Researcher: The target is an AMMECR1 domain-containing protein from a Verrucomicrobiae bacterium, possibly just one domain of it: MSKSSTTSSSAPEEEIGGEILPSVARAAIIERLNGKPPKPAPPEPVGYLAEERGVFITLYDKHGEIRAFTGTTVPECANIVEETRQSACKAAFEDPNFKPVKDRRELNTLRIEVCVLEKPEKVDSIIDLDPEIYGVILTATKRGVSGFMMPHVKGLNTVDKQLAAIRRQAGLRPDERLKIERFRAEKFIEPNK

The starting design is a 63-residue minibinder: MRRYRIPILFPLPDADRPDGPGRAIVMIDVSGPENDPEMAEQAAEILRNAARRGNPAALEVLE

The predicted pose of the binder on its target:
């Protein structure tokens, strides 16, 4: 009698992935709105959440427009969870480019997106770029100026458009040498209300 | 080493804009030695240009 080769797997320890990150971000913002001191870090995360990755937070208003955006491509925290908590508070309250989130009522109108970046990698040619897959970082190394754009930005769907937008906004000079990096990003966004 | 991080929002052309935000964002980093006047001037120039393009919040990033 042959043994069934199809086993129901042992119940694997389910790894908590990035889908919890928007809830992590929202909780951090709520804690700050309530005037509570920062909570101690939770127990050490495991698996994906334990990785050191750059994280960006986007707050969208009720019209779907960017209300706040901040983060870093180079991780500053020990893991994605802490990076998310830090960046959420920076986006909501600390970035001088955006008005602070006023209160819980305003926060309830916002939708949170957490974007976790793969480590950027240098590319030698623009042929290795693809706005539908990769974000791009352009660096004028001699001047210490860089500009970056996320992947999959609506309306900037060719390499030429993606690069032109970065160069224009960052004031990158014609013909100066640029380091080019690409990165993938995983987006975790709150469900629609 | 000092770093300025400057998010610049800019409008997308209507012809290329599907459902989604009407603006896109470029994050700009300016970094260099602390108290370097050339680095500070580069950051200021980026912010002034953003303000000329109608992004007045950019002027509040300078320290």
């Amino acid at each position: 009698m042959s043994k069934s080769s199809t086993t129901s797997s042992s119940a694997p320890e389910e790894e908590i992935g990035g889908e919890i990150l928007p809830s992590v971000a929202r909780a951090a913002i709520i804690e700050r709105l309530n005037g509570k001191p920062p909570k101690p870090a939770p127990p050490e995360p495991v698996g994906y959440l334990a990785e050191e990755r750059g994280v960006f937070i986007t707050l969208y208003d009720k019209h779907g427009e960017i209300r706040a955006f901040t983060g870093t491509t180079v991780p500053e925290c020990a893991n994605i969870v802490e990076e998310t908590r830090q960046s959420a508070c920076k986006a909501a309250f600390e970035d001088p480019n955006f008005k602070p989130v006023k209160d819980r009522r305003e926060l309830n109108t916002l939708r949170i997106e957490v974007c976790v970046l793969e480590k950027p990698e240098k590319v030698d040619s623009i042929i290795d770029l693809d706005p539908e897959i990769y974000g791009v970082i352009l660096t004028a190394t001699k001047r210490g100026v860089s500009g970056f754009m996320m992947p999959h930005v609506k309306g900037l769907n060719t390499v030429d458009k993606q690069l032109a937008a970065i160069r224009r906004q960052a004031g990158l000079r014609p013909d100066e040498r640029l380091k080019i990096e690409r990165f993938r990003a995983e987006k975790f966004i709150e469900p629609n209300k | 080493m000092r770093r300025y991080r400057i998010p610049i929002l800019f409008p997308l052309p209507d012809a290329d804009r599907p459902d989604g935000p009407g603006r896109a964002i470029v994050m700009i980093d300016v970094s260099g030695p602390e108290n370097d006047p050339e680095m500070a001037e580069q950051a200021a120039e980026i912010l002034r240009n953003a303000a000329r393009r109608g992004n007045p919040a950019a002027l509040e990033v300078l320290e």

Where do they meet?

Modeller: All structures and outcomes here are computed, not measured, and real binding may differ. The binder's second strand pairs with a target strand, Met27, Asp29 and Ser31 making backbone hydrogen bonds to target Phe148, Ser146 and Gly144. Binder side chains cover two target patches, one around Phe56, Ile66, Phe69 and Phe98, the other around Met149, Leu156, Gln169 and Ala170. Each variant is compared with its parent, the best design so far.

Researcher: Is the binder predicted to be worse after Arg23Lys and Asp29Glu?

Modeller: No, it is predicted to bind about the same, so the parent stays. Both mutations preserve charge. Lys23 still grazes target Glu65, and Glu29 keeps the hydrogen bond to target Ser146, plausibly because that bond uses only the backbone.

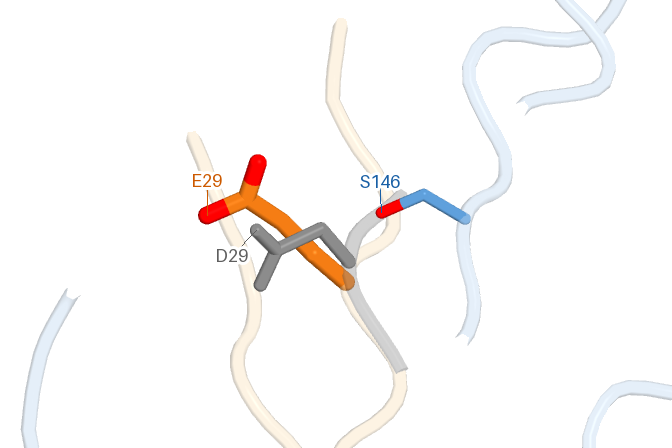
Asp29Glu beside target Ser146, with the old side chain gray, the new one orange and target residues blue. Only one of the repeated predictions is pictured each time, with dashes for its possible hydrogen bonds; the text goes by what most predictions agree on, which may be fewer bonds.

Researcher: Imagine a variant differing only by Val26Tyr and Ala58Ser. How would its predicted affinity compare?

Modeller: Much lower, with no reliable placement on the target. Binder Val26 rests against target Ile166 and Gln169, where a tyrosine ring may not fit. Binder Ala58 has no consistent contact, though its mutation could contribute.

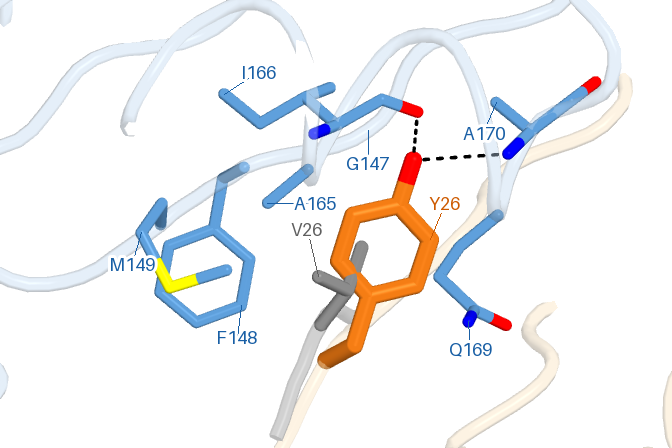
Val26Tyr with target Met149, Ile166 and Gln169.

Researcher: If the Asp29Pro variant were made, would it be expected to lose grip?

Modeller: Yes, its predicted grip loosens sharply, and its position becomes uncertain. Proline lacks an amide hydrogen and restricts the backbone, so it probably disrupts the pairing with target Ser146 that aspartate and glutamate both allow.

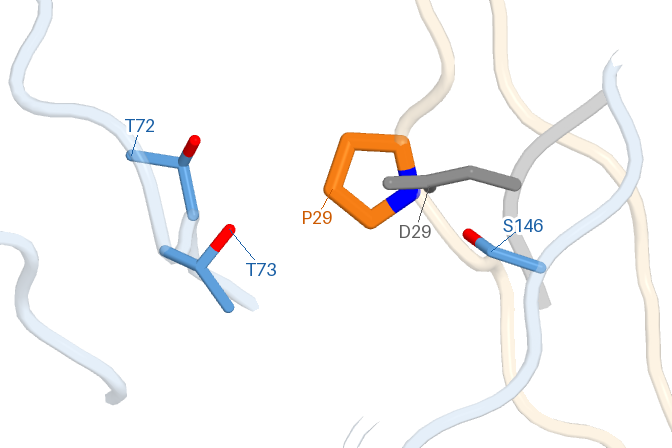
Asp29Pro overlaid on the parent's pose, with target Thr72, Thr73 and Ser146.

Researcher: Hypothetically, would Ile25Pro make binding worse or better?

Modeller: Better, by prediction, and this becomes the parent. Pro25 lies against target Ile66 and Phe69, as isoleucine does. Binder Pro7 gains contact with target Phe69 and Asp95, and binder Leu9 with Phe69, while some contacts go, including binder Gly22's hydrogen bond to target Glu65. Proline may steady the strand here, outside the paired stretch, while still offering a nonpolar surface.

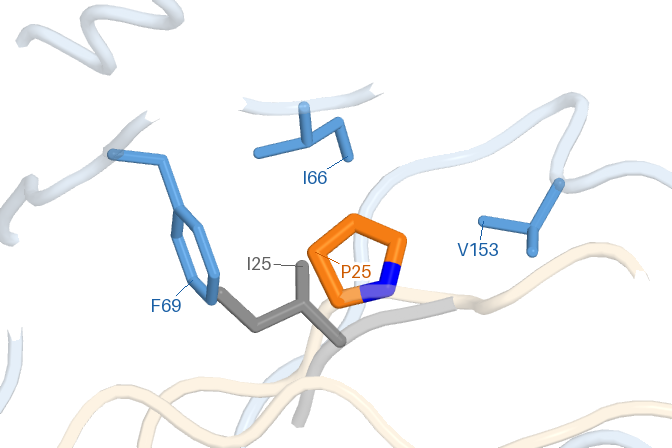
Ile25Pro with target Ile66, Phe69 and Val153.

Researcher: Should Ile46Tyr with Glu60Pro be considered a downgrade?

Modeller: Yes, a large predicted downgrade, with no dependable binding arrangement. In the parent, Ile46 on the binder's helix only brushes target Gln169 and Ala170, and Glu60 brushes target Lys99. Such light contacts explain little, although a bulky ring or a proline in a strand could disturb the binder's fold.

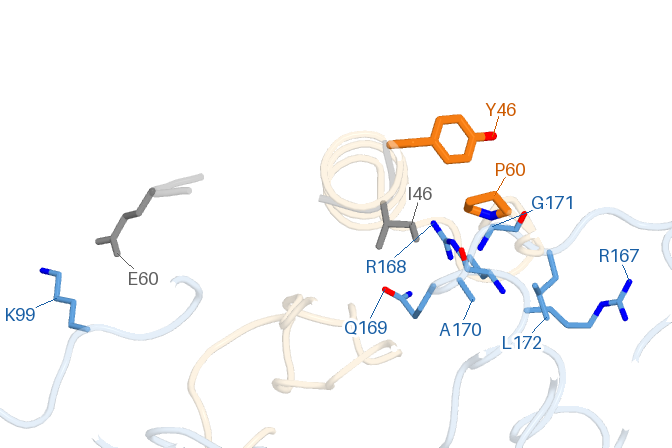
Ile46Tyr and Glu60Pro overlaid on the parent's pose, with target Lys99, Gln169 and Ala170.

Researcher: Is predicted binding worse after Ile46Leu and Glu60Ile?

Modeller: Yes, far worse, and the modelled complex is uncertain. Leucine changes the branching beside target Gln169 and Ala170, while isoleucine removes a negative charge near target Lys99. Either could matter, and the pair cannot be separated.

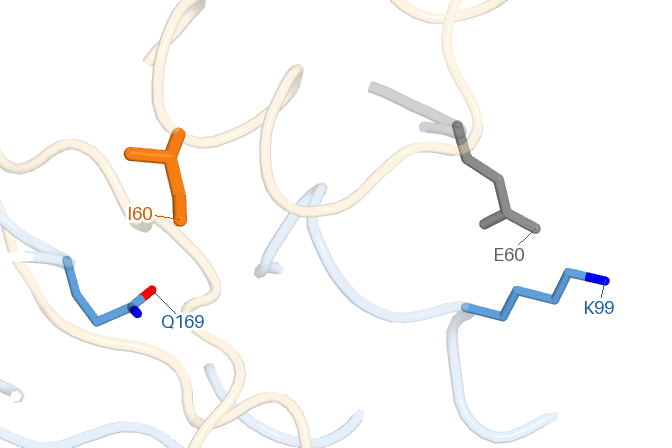
Glu60Ile overlaid on the parent's pose, with target Lys99 and Gln169.

Researcher: Suppose only Ala24Asn differs from the parent. How would affinity compare?

Modeller: Predicted affinity is much lower, with no clear docking position. Binder Ala24 sits at the edge of target Val153 and Leu156. A larger, polar amide probably suits those nonpolar neighbours poorly.

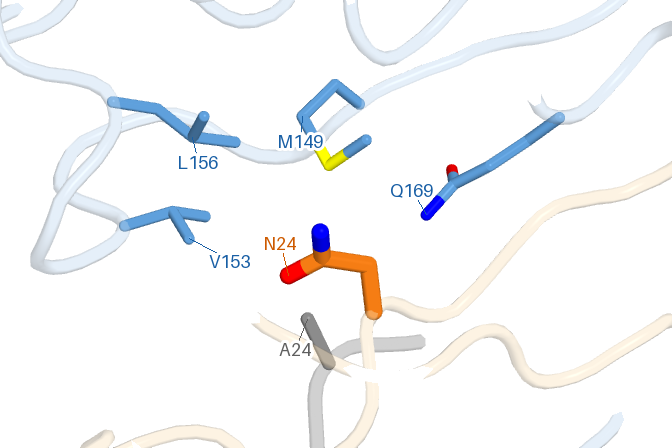
Ala24Asn with target Met149, Val153 and Leu156.

Researcher: Would an Ile28Trp variant lose grip?

Modeller: Yes, its modelled grip loosens greatly. Binder Ile28 nestles against Gln169 and Ala170 on a target helix, whereas the variant finds no convincing fit. The indole is probably too large for that space beside the paired strands.

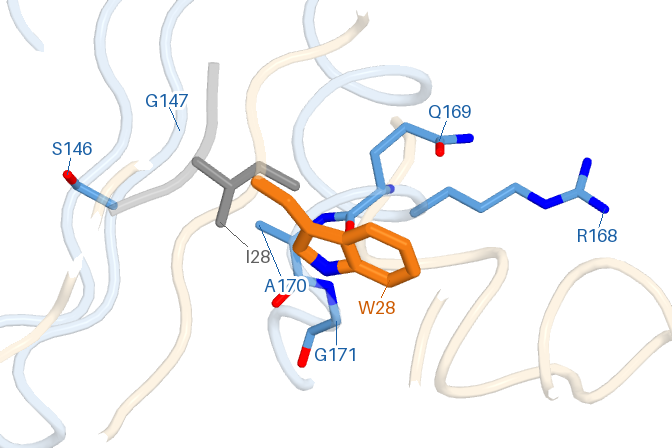
Ile28Trp overlaid on the parent's pose, with target Ser146, Gln169 and Ala170.

Researcher: Would Ile8Phe with Met27Leu make binding worse or better?

Modeller: Far worse in the prediction, which cannot place the binder reliably. Binder Met27 reaches target Phe56, Phe69, Thr70 and Phe148, while Ile8 skims target Phe69 and Gln169. Flexible methionine may fit among aromatic rings better than branched leucine, but the added bulk at position 8 could equally be responsible.

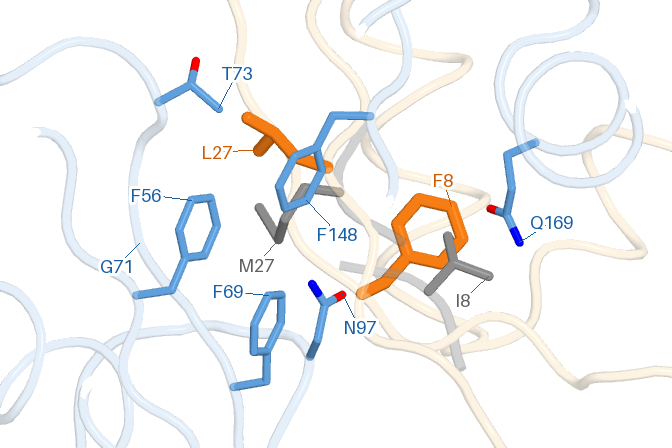
Met27Leu and Ile8Phe with target Phe56, Phe69, Phe148 and Gln169.

Researcher: Does Ile28Ala with Ile46Val count as a downgrade?

Modeller: Yes, a severe one is predicted, without a trustworthy pose. Both mutations shorten binder side chains facing target Gln169 and Ala170. Together they may leave that patch underfilled, though neither can be blamed alone.

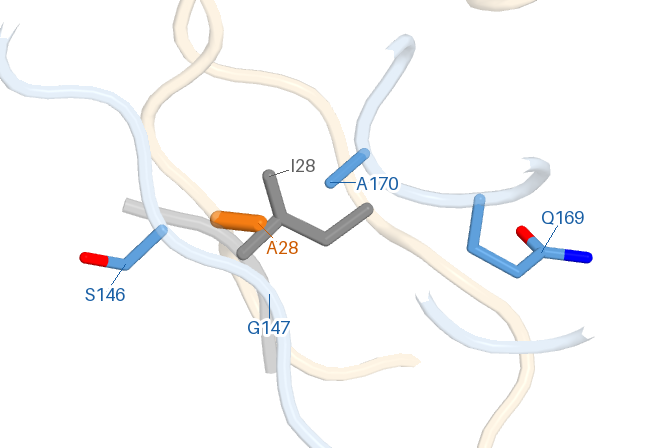
Ile28Ala with target Ser146, Gly147, Gln169 and Ala170.

Researcher: Is the binder worse than its parent after Arg5Ile and Asp14Ser?

Modeller: Yes, it is predicted to bind far worse, and its placement is unresolved. Binder Arg5 forms a salt bridge with target Glu76, despite lying near the positive target Lys90. Isoleucine cannot replace that interaction. This is a plausible cause, since binder Asp14 has no stable target contact, but it is not isolated.

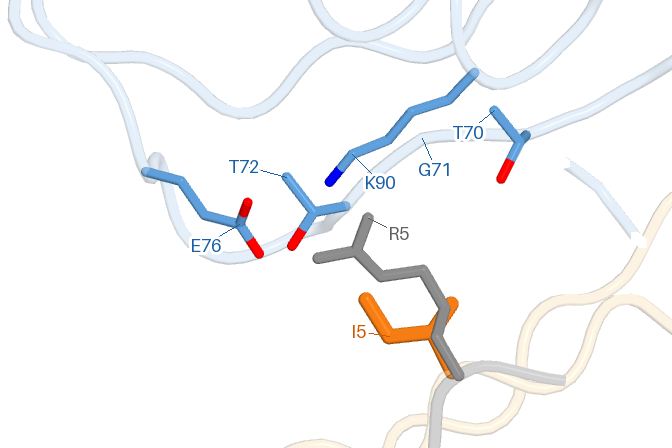
Arg5Ile with target Gly71, Glu76 and Lys90.

Researcher: Imagine Ile8Ala as the only difference. What happens to affinity?

Modeller: Computed affinity is much lower. Binder Ile8 lightly meets target Phe69 and Gln169, and alanine keeps only the latter contact. Binder Phe10 also loses target Met149 and binder Val61 loses target Pro96, although binder Gln42 gains packing against target Arg143. Isoleucine may therefore support the surrounding interface more than its own contacts suggest.

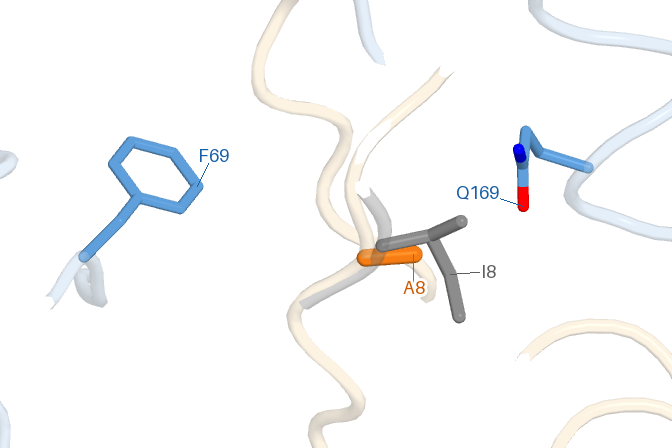
Ile8Ala with target Phe69 and Gln169.

Researcher: If Phe10Tyr and Leu12Ala were made together, would the binder lose grip?

Modeller: Yes, a much looser grip is expected, with no well-defined complex. Binder Phe10 lies against target Met149, Ala165 and Gln169, and Leu12 against target Leu156. Burying tyrosine's hydroxyl in this largely nonpolar patch could be costly, but this variant does not separate the two mutations.

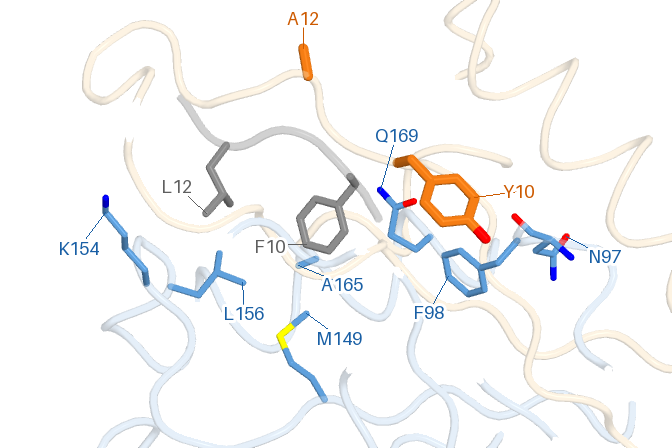
Phe10Tyr and Leu12Ala overlaid on the parent's pose, with target Met149, Leu156, Ala165 and Gln169.

Researcher: Hypothetically, is binding worse or better with Val26Trp?

Modeller: Far worse, as modelled, and no pose is convincing. The parent's Val26 fits against target Met149 and Gln169. Together with the earlier tyrosine variant, this suggests too little room for a large ring.

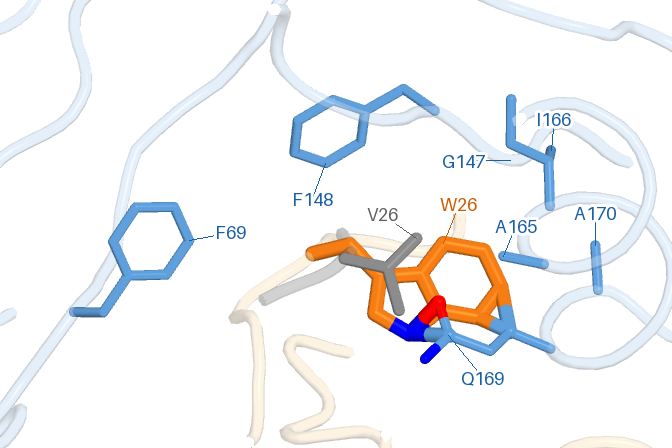
Val26Trp with target Phe148, Ile166, Gln169 and Ala170.

Researcher: Should Leu12Lys be considered a downgrade?

Modeller: Yes, a major predicted downgrade, leaving the binder's position in doubt. Binder Leu12 makes a hydrophobic contact from a loop to target Leu156. Lysine brings a charge to that nonpolar spot, close to target Lys154, which is probably unfavorable.

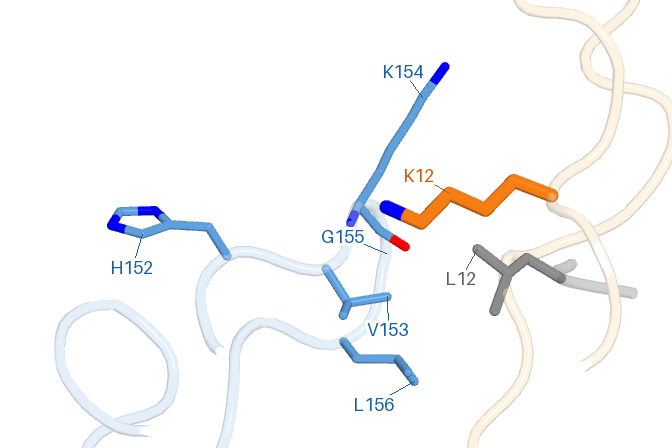
Leu12Lys overlaid on the parent's pose, with target Val153, Lys154 and Leu156.

Researcher: Is the binder worse after Pro7Thr and Leu12Ala?

Modeller: No, it is predicted to bind better, and both mutations join Ile25Pro in the parent. Binder Pro7 presses against target Phe69, Asp95, Asn97 and Phe98, whereas Thr7 only grazes Phe69 and Asn97. Ala12 likewise just skims target Val153, Lys154 and Leu156. Elsewhere, binder Arg5 trades its salt bridge for a hydrogen bond to the backbone of target Gly71. Binder Ile8 and Gln42 settle against target Gln169 and Arg143, while binder Leu9 and Met27 lose target Phe69 and Thr70, respectively.

Threonine suits strands and may let the first strand sit better, though neither mutation can take sole credit. Since Ala12 is tolerated here, tyrosine looks the likelier problem in the earlier Phe10Tyr pair.

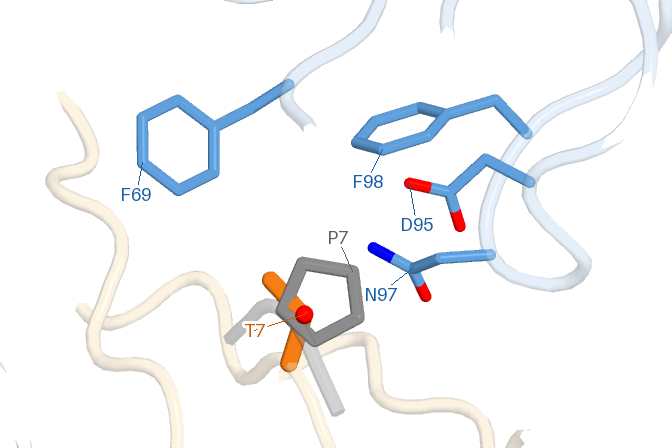
Pro7Thr with target Phe69, Asp95, Asn97 and Phe98.

Researcher: Imagine this parent with only Ile28Arg added. How would affinity compare?

Modeller: Predicted affinity is much lower, with no settled pose. A long, charged side chain replaces compact hydrophobic contact with target Gln169 and Ala170, and nearby target Arg168 may repel it.

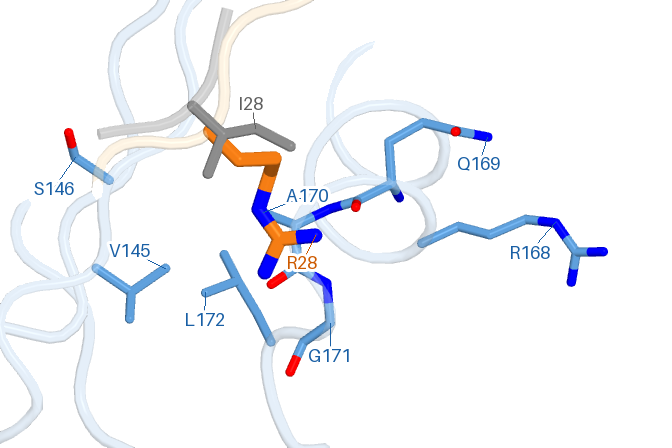
Ile28Arg overlaid on the parent's pose, with target Arg168, Gln169 and Ala170.

Researcher: Which design is best overall?

Modeller: The one carrying Pro7Thr, Leu12Ala and Ile25Pro, which has a confidently modelled interface and is predicted to bind far better than the start: MRRYRITILFPAPDADRPDGPGRAPVMIDVSGPENDPEMAEQAAEILRNAARRGNPAALEVLE

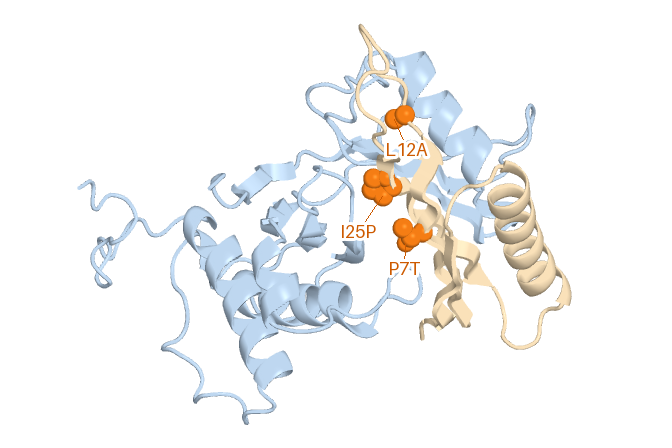
The final complex, with the target pale blue, the binder pale orange and the side chains changed by Pro7Thr, Leu12Ala and Ile25Pro as orange spheres.

Researcher: What does this target want from a binder?

Modeller: The predictions favor a strand whose backbone at positions 27, 29 and 31 pairs with target Phe148, Ser146 and Gly144, flanked by closely fitting nonpolar side chains. On one side, binder Pro25 meets target Ile66 and Phe69, flexible Met27 meets target Phe56 and Phe148, and Leu9 meets target Phe98. On the other, the binder's aromatic Phe10 and branched Ile8, Val26 and Ile28 gather around target Gln169.

Polar contacts complete the interface. Binder Arg5, Gln42 and Arg53 hydrogen-bond to target Gly71, Arg143 and Arg168, and binder Glu60 forms a salt bridge with target Lys90.

In the binder, the predictions favor proline at 25, and threonine at 7 together with alanine at 12. They argue against proline at 29, large rings at 26 or 28, positive charge at 12 or 28, asparagine at 24 and alanine at 8. Changes to Arg5, Phe10, Met27, Ile46 and Glu60 also look risky, although that evidence comes only from paired mutations.